Scientist: The target is a CASTOR ACT domain-containing protein from Emiliania huxleyi: MEVLHLRVRVLFLPHALVPRHLHALLRILFFSRPVGERFCQCSVAVDGVSLIGSSDELECLLAREGVLVDPNEWAVVRVCEGQSGFESVGVIERITGPLAAAAVPVLYVTTFADDFVLIPASRVADATACLGAASWRSL

The starting nanobody, numbered sequentially along its chain, is: QVQLQESGGGLVQAGGSLRLSCAVSGIDSIIDYYYWYRQAPGKQRELVAIIDDDGTTYYADSAKGRFTISRDNTKNTVYLQMDNLKPEDTAVYYCNAELDDDNYWGQGTQVTVSS

Computed backbone of the complex, before any changes:
Amino acid sequence: MEVLHLRVRVLFLPHALVPRHLHALLRILFFSRPVGERFCQCSVAVDGVSLIGSSDELECLLAREGVLVDPNEWAVVRVCEGQSGFESVGVIERITGPLAAAAVPVLYVTTFADDFVLIPASRVADATACLGAASWRSL
Amino acid sequence: QVQLQESGGGLVQAGGSLRLSCAVSGIDSIIDYYYWYRQAPGKQRELVAIIDDDGTTYYADSAKGRFTISRDNTKNTVYLQMDNLKPEDTAVYYCNAELDDDNYWGQGTQVTVSS
């Protein structure tokens, strides 16, 4: 597991506001040219759009009317379990179980290539400790 | 001169209903978005509901299934029907009207729900 050198925010754009902010969404998702590490996620559901990205990327949305912003700043941890494809089992429980026992809130994000765990920036030391050598390396 | 006038607040017992209204004057265009917000004492203002010019709605989780936002464009008025009211709904309710990226706020109307 690897802690990335970036911080992200989480916001929710109610679906009624999507047309008003479509240009901002497109710019954030497809026309950003970040230097270094990046994590950006867009999830579309019936009620609206959840968007995760750095404060710089999300700047145009963070103070807009009707946009809901999670107050936390989040650290991004890449999960490397030595798995191949979608056949691995128990990975989520092995990561989130210890964090839940330590009362560390998490957001778990699965993508085609990698899994990511988002941890409140203020809790990274606690999370690193409870996920110690057993989690950061294969058994 | 754009003005927003809220009405329909008041005191109601738990389980009761209220209908808030917000009439917009000084604009003869269709409002792009109406918002209802509320603010309880000592808390941050929170979004309650949104309605766009096509009638598409959004509700905060605390409002879903109990509150209904609607609009009447011929009167430039937005409504919030509040049913099954609970003491935690006690707050000052604010309307916001948005046109061309400008937001206009009402003065607020008090809703008090007694147990």
């Amino acid at each position: 597991m690897e802690v990335l050198h970036l911080r992200v925010r989480v916001l929710f754009l109610p679906h009624a506001l999507v047309p008003r902010h479509l240009h901002a969404l497109l710019r954030i998702l497809f026309f950003s040219r970040p230097v270094g590490e990046r994590f950006c996620q867009c999830s579309v559901a019936v009620d609206g759009v959840s968007l995760i990205g750095s404060s710089d990327e999300l700047e145009c949305l963070l103070a807009r009317e009707g946009v809901l912003v999670d107050p936390n700043e989040w650290a991004v941890v890449r999960v490397c379990e030595g798995q191949s494809g979608f056949e691995s089992v128990g990975v989520i429980e092995r990561i989130t179980g210890p964090l839940a026992a330590a009362a560390v809130p998490v957001l778990y994000v699965t993508t085609f290539a990698d899994d990511f765990v988002l941890i409140p920036a203020s809790r990274v030391a606690d999370a690193t400790a409870c996920l110690g050598a057993a989690s950061w390396r294969s058994l | 001169q754009v003005q927003l006038q809220e009405s329909g607040g008041g005191l109601v017992q738990a389980g009761g209903s209220l209908r808030l209204s917000c009439a917009v004057s000084g604009i003869d265009s269709i409002i792009d978005y109406y918002y209802w917000y509320r603010q309880a004492p000592g808390k941050q203002r929170e979004l309650v509901a949104i309605i766009d010019d096509d009638g598409t709605t959004y509700y905060a989780d605390s409002a879903k299934g109990r509150f209904t936002i609607s609009r009447d464009n011929t009167k430039n008025t937005v409504y919030l029907q509040m049913d099954n009211l609970k003491p935690e709904d006690t707050a000052v309710y604010y309307c916001n009207a948005e046109l061309d990226d400008d937001n206009y706020w009402g003065q607020g109307t008090q809703v008090t729900v007694s147990s």

Colleague: All structures and outcomes here are computed predictions, with nothing measured in a lab.

Scientist: What does D52T/T57K do? The binder's Asp52 only grazes target Ala16, while the backbone of its Thr57 hydrogen-bonds to target His15.

Colleague: Predicted affinity rises, and this variant becomes the baseline. In CDR2, Thr52 now rests against target Ala16, plausibly because its methyl group suits alanine better than a carboxylate does. Lys57 keeps the backbone bond. Binder Tyr58 also reaches target His15, while binder Asp61 comes near the like-charged target Asp47. Either substitution could be responsible for the gain.

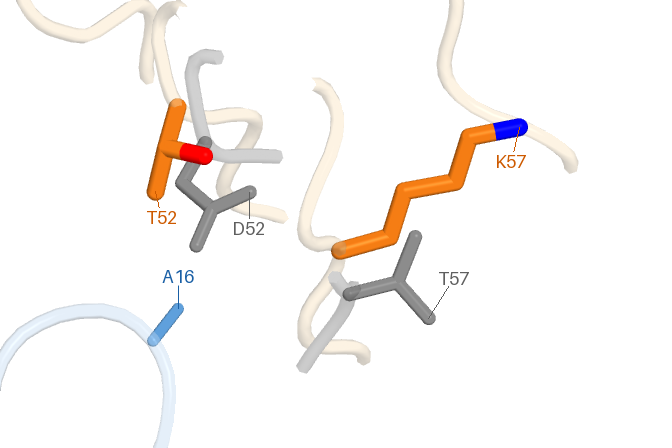
D52T/T57K is shown with target Ala16, with old side chains gray, new ones orange and target residues blue. These views use one predicted model apiece and draw its polar contacts as dashes; the text counts only contacts that most of the models share.

Scientist: And Y33F/N103Q? Tyr33 in CDR1 lies against target Leu17 and Arg20, and Asn103 in CDR3 against target Glu65.

Colleague: Predicted affinity falls sharply. No reliable binding arrangement emerges, so contacts cannot explain why two conservative substitutions cost so much.

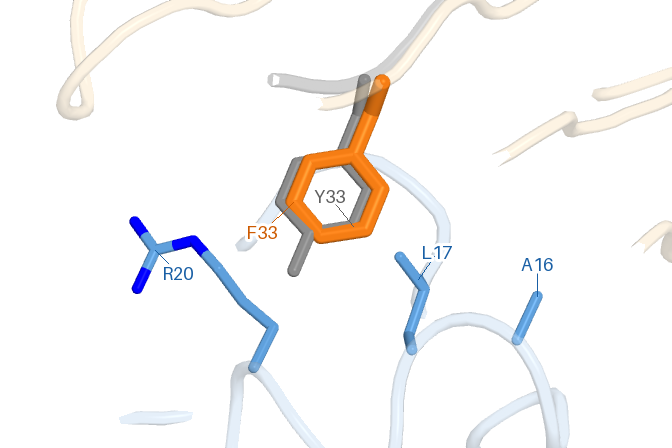
Y33F is shown with target Ala16, Leu17 and Arg20.

Scientist: Y33A/Y58G changes that same tyrosine along with CDR2's Tyr58, which covers target Phe12, Pro14 and His15. What happens?

Colleague: There is a large fall in predicted affinity, and the binder's placement becomes uncertain. Removing two rings probably leaves too little side chain to cover either patch.

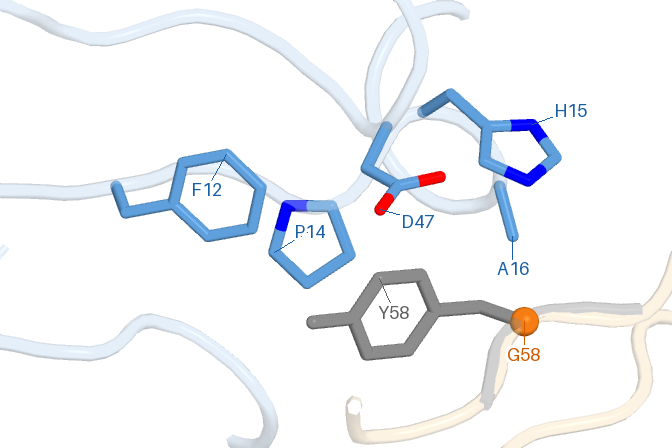
Y58G is overlaid on the baseline pose near target Phe12, Pro14 and His15.

Scientist: What about T52F/D101R? Binder Thr52 touches target Ala16, and Asp101 in CDR3 forms salt bridges with target Arg20 and Arg64.

Colleague: Predicted affinity falls steeply, with no dependable complex to inspect. An arginine facing two arginines would likely be repelled, and the phenylalanine may add crowding.

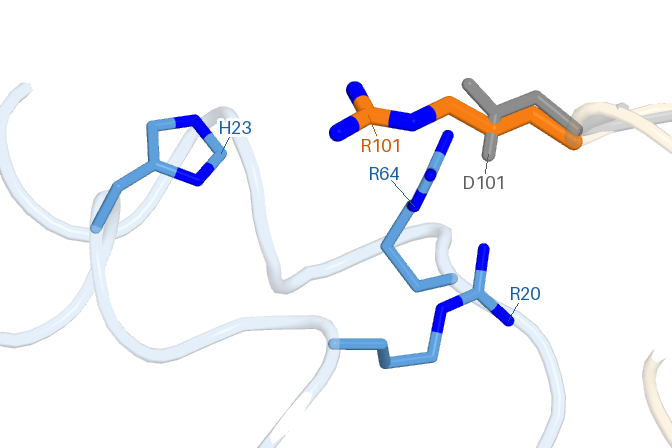
D101R is overlaid on the baseline pose near target Arg20, His23 and Arg64.

Scientist: How does N96Y/D101L fare? It replaces that bridging aspartate and CDR3's Asn96, which just brushes target Glu65.

Colleague: It brings a large fall in predicted affinity and no trustworthy pose. Leucine is close to aspartate in size but cannot form salt bridges, which may explain the loss. The bulkier Tyr96 could also contribute.

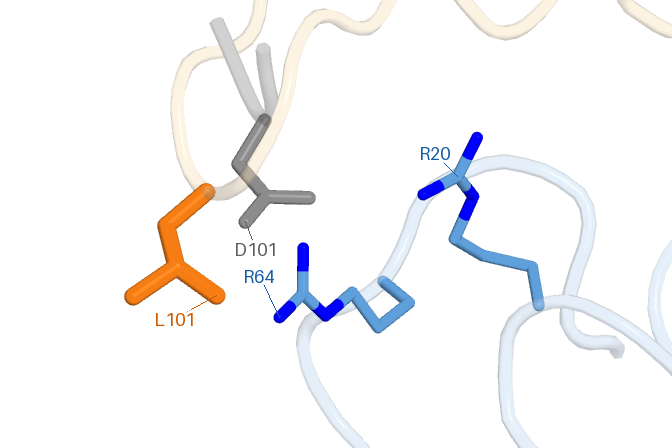
D101L is shown with target Arg20 and Arg64.

Scientist: And Y33W/D101W, where both original binder residues contact target Arg20?

Colleague: Predicted affinity falls far below the baseline, and the contacts are uncertain. Two tryptophans may be hard to fit around one arginine, and a complementary negative charge disappears too.

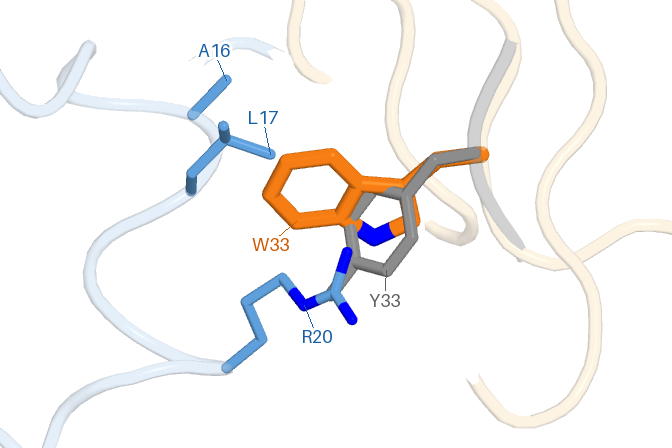
Y33W is overlaid on the baseline pose near target Ala16, Leu17 and Arg20.

Scientist: What does Y35E/I50Y do? Tyr35 in CDR1 meets target Leu17, Glu65 and Gly66, while Ile50 in CDR2 sits on target Pro14 and Leu17.

Colleague: Predicted affinity falls heavily, leaving no credible binding arrangement. The new glutamate would plausibly repel target Glu65, and tyrosine may not fit where isoleucine did.

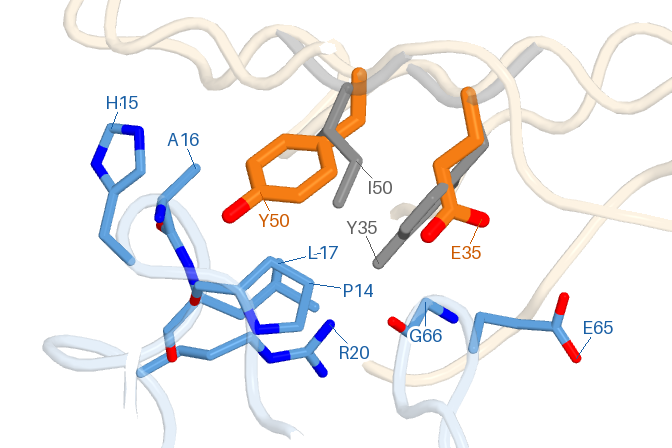
Y35E/I50Y is overlaid on the baseline pose near target Pro14, Leu17, Glu65 and Gly66.

Scientist: What about Y33V/Y58W? The first binder tyrosine touches target Leu17 and Arg20, the second target Phe12, Pro14 and His15.

Colleague: Predicted affinity rises, so both substitutions join D52T/T57K in the baseline. Val33 and Trp58 keep those contacts, and Trp58 adds a hydrogen bond to the backbone of target Asp47. Binder Tyr35 gains one to the backbone of target Glu65. Tryptophan may suit its site by pairing a broad ring with an NH donor, while valine seems large enough at 33. Their contributions cannot be separated.

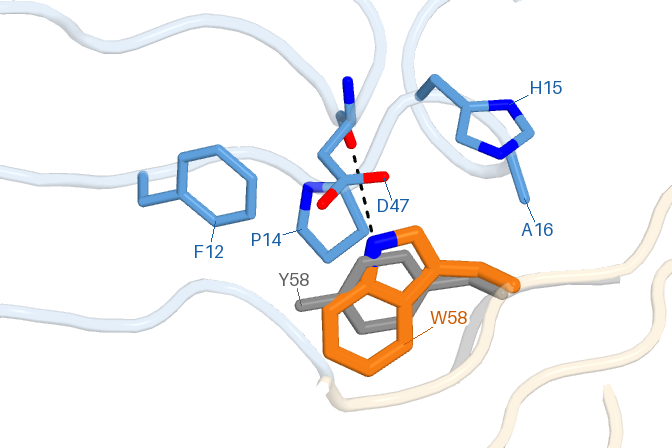
Y58W is shown with target Phe12, Pro14, His15 and Asp47.

Scientist: And Y35E/I50L? Binder Tyr35 now has that hydrogen bond and lies against target Glu65 and Gly66. Binder Ile50 still meets target Pro14 and Leu17.

Colleague: The fall in predicted affinity is large, and the binder cannot be placed reliably. Even with a milder change at 50, Glu35 again accompanies a loss, consistent with repulsion and a missing ring. Leucine's different branching could still matter.

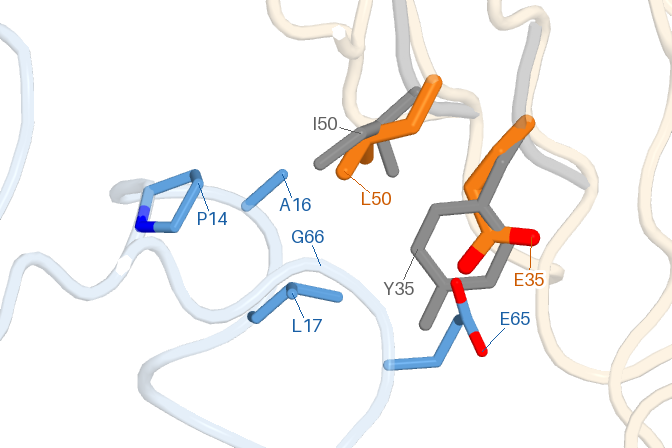
Y35E/I50L is overlaid on the baseline pose near target Pro14, Leu17, Glu65 and Gly66.

Scientist: How does W58E/D101Y fare? Binder Trp58 spans target Phe12, Pro14, His15 and Asp47, and binder Asp101 now bridges only to target Arg64.

Colleague: Predicted affinity falls sharply. Glu58 keeps target Pro14 and hydrogen-bonds to the backbone of target Ala16. Tyr101 touches target Arg20, His21 and Arg64, hydrogen-bonding with both arginines. Meanwhile, framework Leu47 leaves target Gly66 and Leu68, and binder Lys57 loses its bond to target His15. The new contacts apparently cannot replace the lost packing and salt bridge.

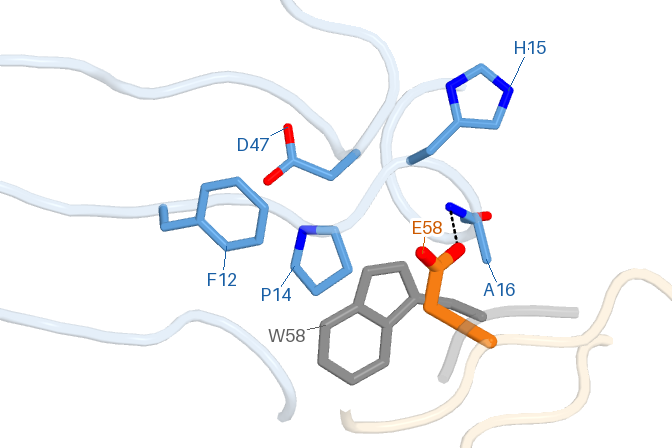
W58E is shown with target Phe12, Pro14, Ala16 and Asp47.

Scientist: What of T52S/N103R, at the binder residues touching target Ala16 and Glu65, respectively?

Colleague: Predicted affinity falls a long way. Ser52 scarcely reaches the alanine, probably for want of threonine's methyl. Arg103 gains a salt bridge with target Glu65 but sits near target Arg64, which may offset it. Although contacts appear elsewhere, binder Trp58 loses its bond to target Asp47.

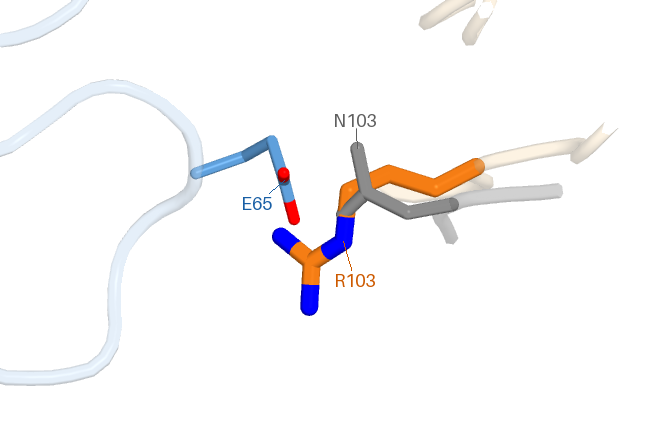
N103R is shown with target Glu65.

Scientist: And K57M/W58I? Binder Lys57 bonds to target His15 through its backbone, beside the tryptophan covering target Phe12, Pro14 and His15.

Colleague: A steep fall in predicted affinity follows, without a dependable pose. Methionine could make the same backbone bond, so losing the ring seems the likelier cause, though this variant doesn't isolate it.

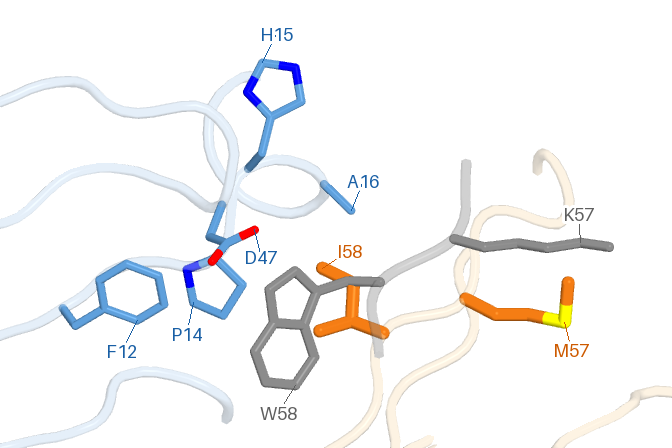
K57M/W58I is shown with target Phe12, Pro14, His15 and Asp47.

Scientist: W58L/D101V replaces that tryptophan and the aspartate paired with target Arg64. What happens?

Colleague: Predicted affinity falls greatly, and the binding geometry is unresolved. Being hydrophobic seems insufficient here: leucine lacks the ring's breadth and donor, and valine has no charge.

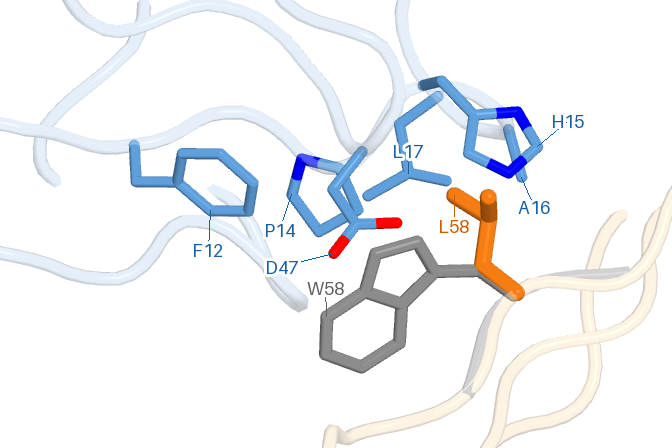
W58L is overlaid on the baseline pose near target Phe12, Pro14, His15 and Asp47.

Scientist: What about D32Q/W58V? Alongside the same tryptophan, it changes CDR1's Asp32, which hardly reaches target Arg20.

Colleague: Predicted affinity falls sharply. Gln32 now rests against the arginine, but Val58 retains only target Pro14. Binder Lys57 loses its bond to target His15, and binder Asn96 its packing against target Glu65. Valine is probably too short to span the tryptophan's patch.

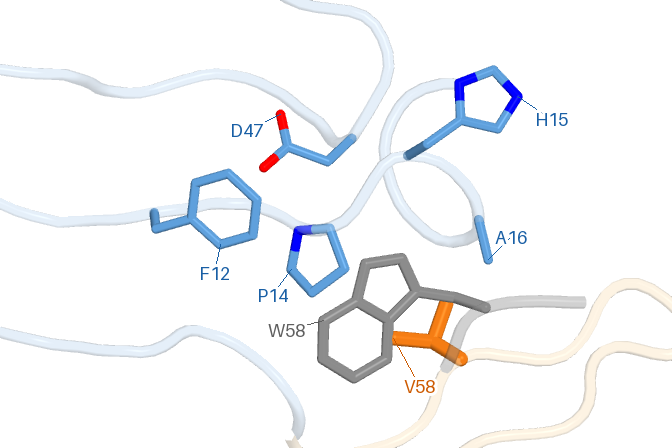
W58V is shown with target Phe12, Pro14, His15 and Asp47.

Scientist: And I50A/T52F? Together, those binder positions cover target Pro14, Ala16 and Leu17.

Colleague: There is a large fall in predicted affinity, with no convincing complex. Alanine may leave a gap over the nonpolar surface, while phenylalanine may crowd a spot that threonine already fills.

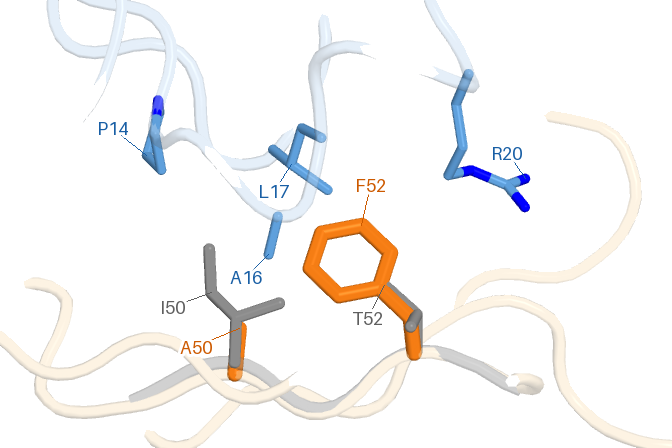
I50A/T52F is overlaid on the baseline pose near target Pro14, Ala16 and Leu17.

Scientist: How does Y35L/W58Q fare? Besides packing, those binder rings hydrogen-bond to the target backbone at Glu65 and Asp47, respectively.

Colleague: Predicted affinity falls, though less steeply. Leu35 touches only target Glu65. Gln58 lies against target Pro14 and His15 and bonds to the target backbone at His15, Ala16 and Asp47, but misses Phe12. Binder Tyr37 and Asn96 lose packing against target Glu65, and binder Lys57 loses its backbone bond. Glutamine's hydrogen bonds may partly compensate for the missing rings.

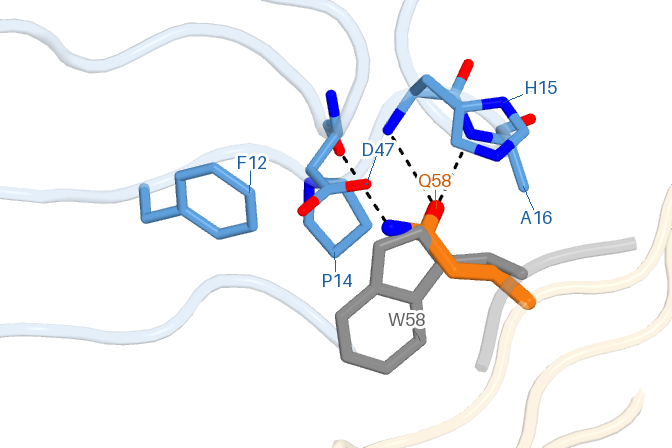
W58Q is shown with target Pro14, His15, Ala16 and Asp47.

Scientist: What does V33F/W58Y do? Binder Val33 meets target Leu17 and Arg20, while binder Trp58 covers target Phe12, Pro14 and His15.

Colleague: Predicted affinity falls heavily. Both new rings keep those contacts, but the bond to target Asp47 disappears, and binder Tyr37 and Asn96 stop packing against target Glu65. Those losses may contribute, though the contacts don't fully explain so large a fall.

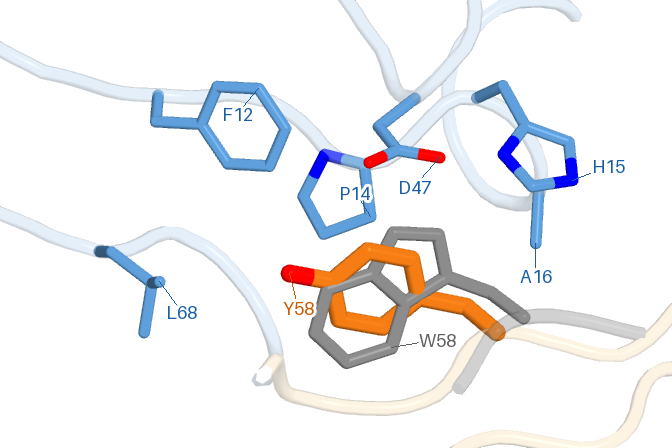
W58Y is shown with target Phe12, Pro14, His15 and Asp47.

Scientist: Which design is best overall?

Colleague: The one carrying Y33V/D52T/T57K/Y58W. Its predicted affinity is far above the starting design's, and its interface is modelled with moderate confidence. Its sequence is: QVQLQESGGGLVQAGGSLRLSCAVSGIDSIIDVYYWYRQAPGKQRELVAIITDDGTKWYADSAKGRFTISRDNTKNTVYLQMDNLKPEDTAVYYCNAELDDDNYWGQGTQVTVSS

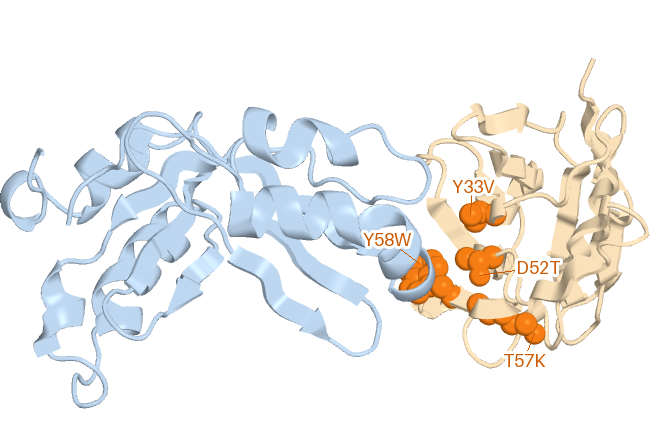
The final complex shows the target in pale blue and the binder in pale orange, with the Y33V/D52T/T57K/Y58W side chains as orange spheres.

Scientist: So what does this target want from a binder?

Colleague: Every substitution comes paired, so single-position preferences are inferences. In CDR2, the predictions favor tryptophan at 58, covering target Phe12, Pro14 and His15 while bonding to the target backbone at Asp47. They favor compact, branched side chains at binder Val33, Ile50 and Thr52, against the target helix bearing Ala16, Leu17 and Arg20.

They also favor keeping binder Tyr35 against target Glu65 and Gly66, and an acidic residue at binder position 101 facing target Arg64. Binder Tyr37, Leu47, Lys64 and Glu98 support the modelled interface at target Glu65, Leu68, Asp47 and Arg20, respectively, but no variant tests them.

On the binder, the predictions argue against shrinking 58, putting an acid at 35, removing or reversing the charge at 101, or placing phenylalanine at 33 or 52. They also discourage arginine at 103, where pairing with target Glu65 means approaching the positive charge of target Arg64.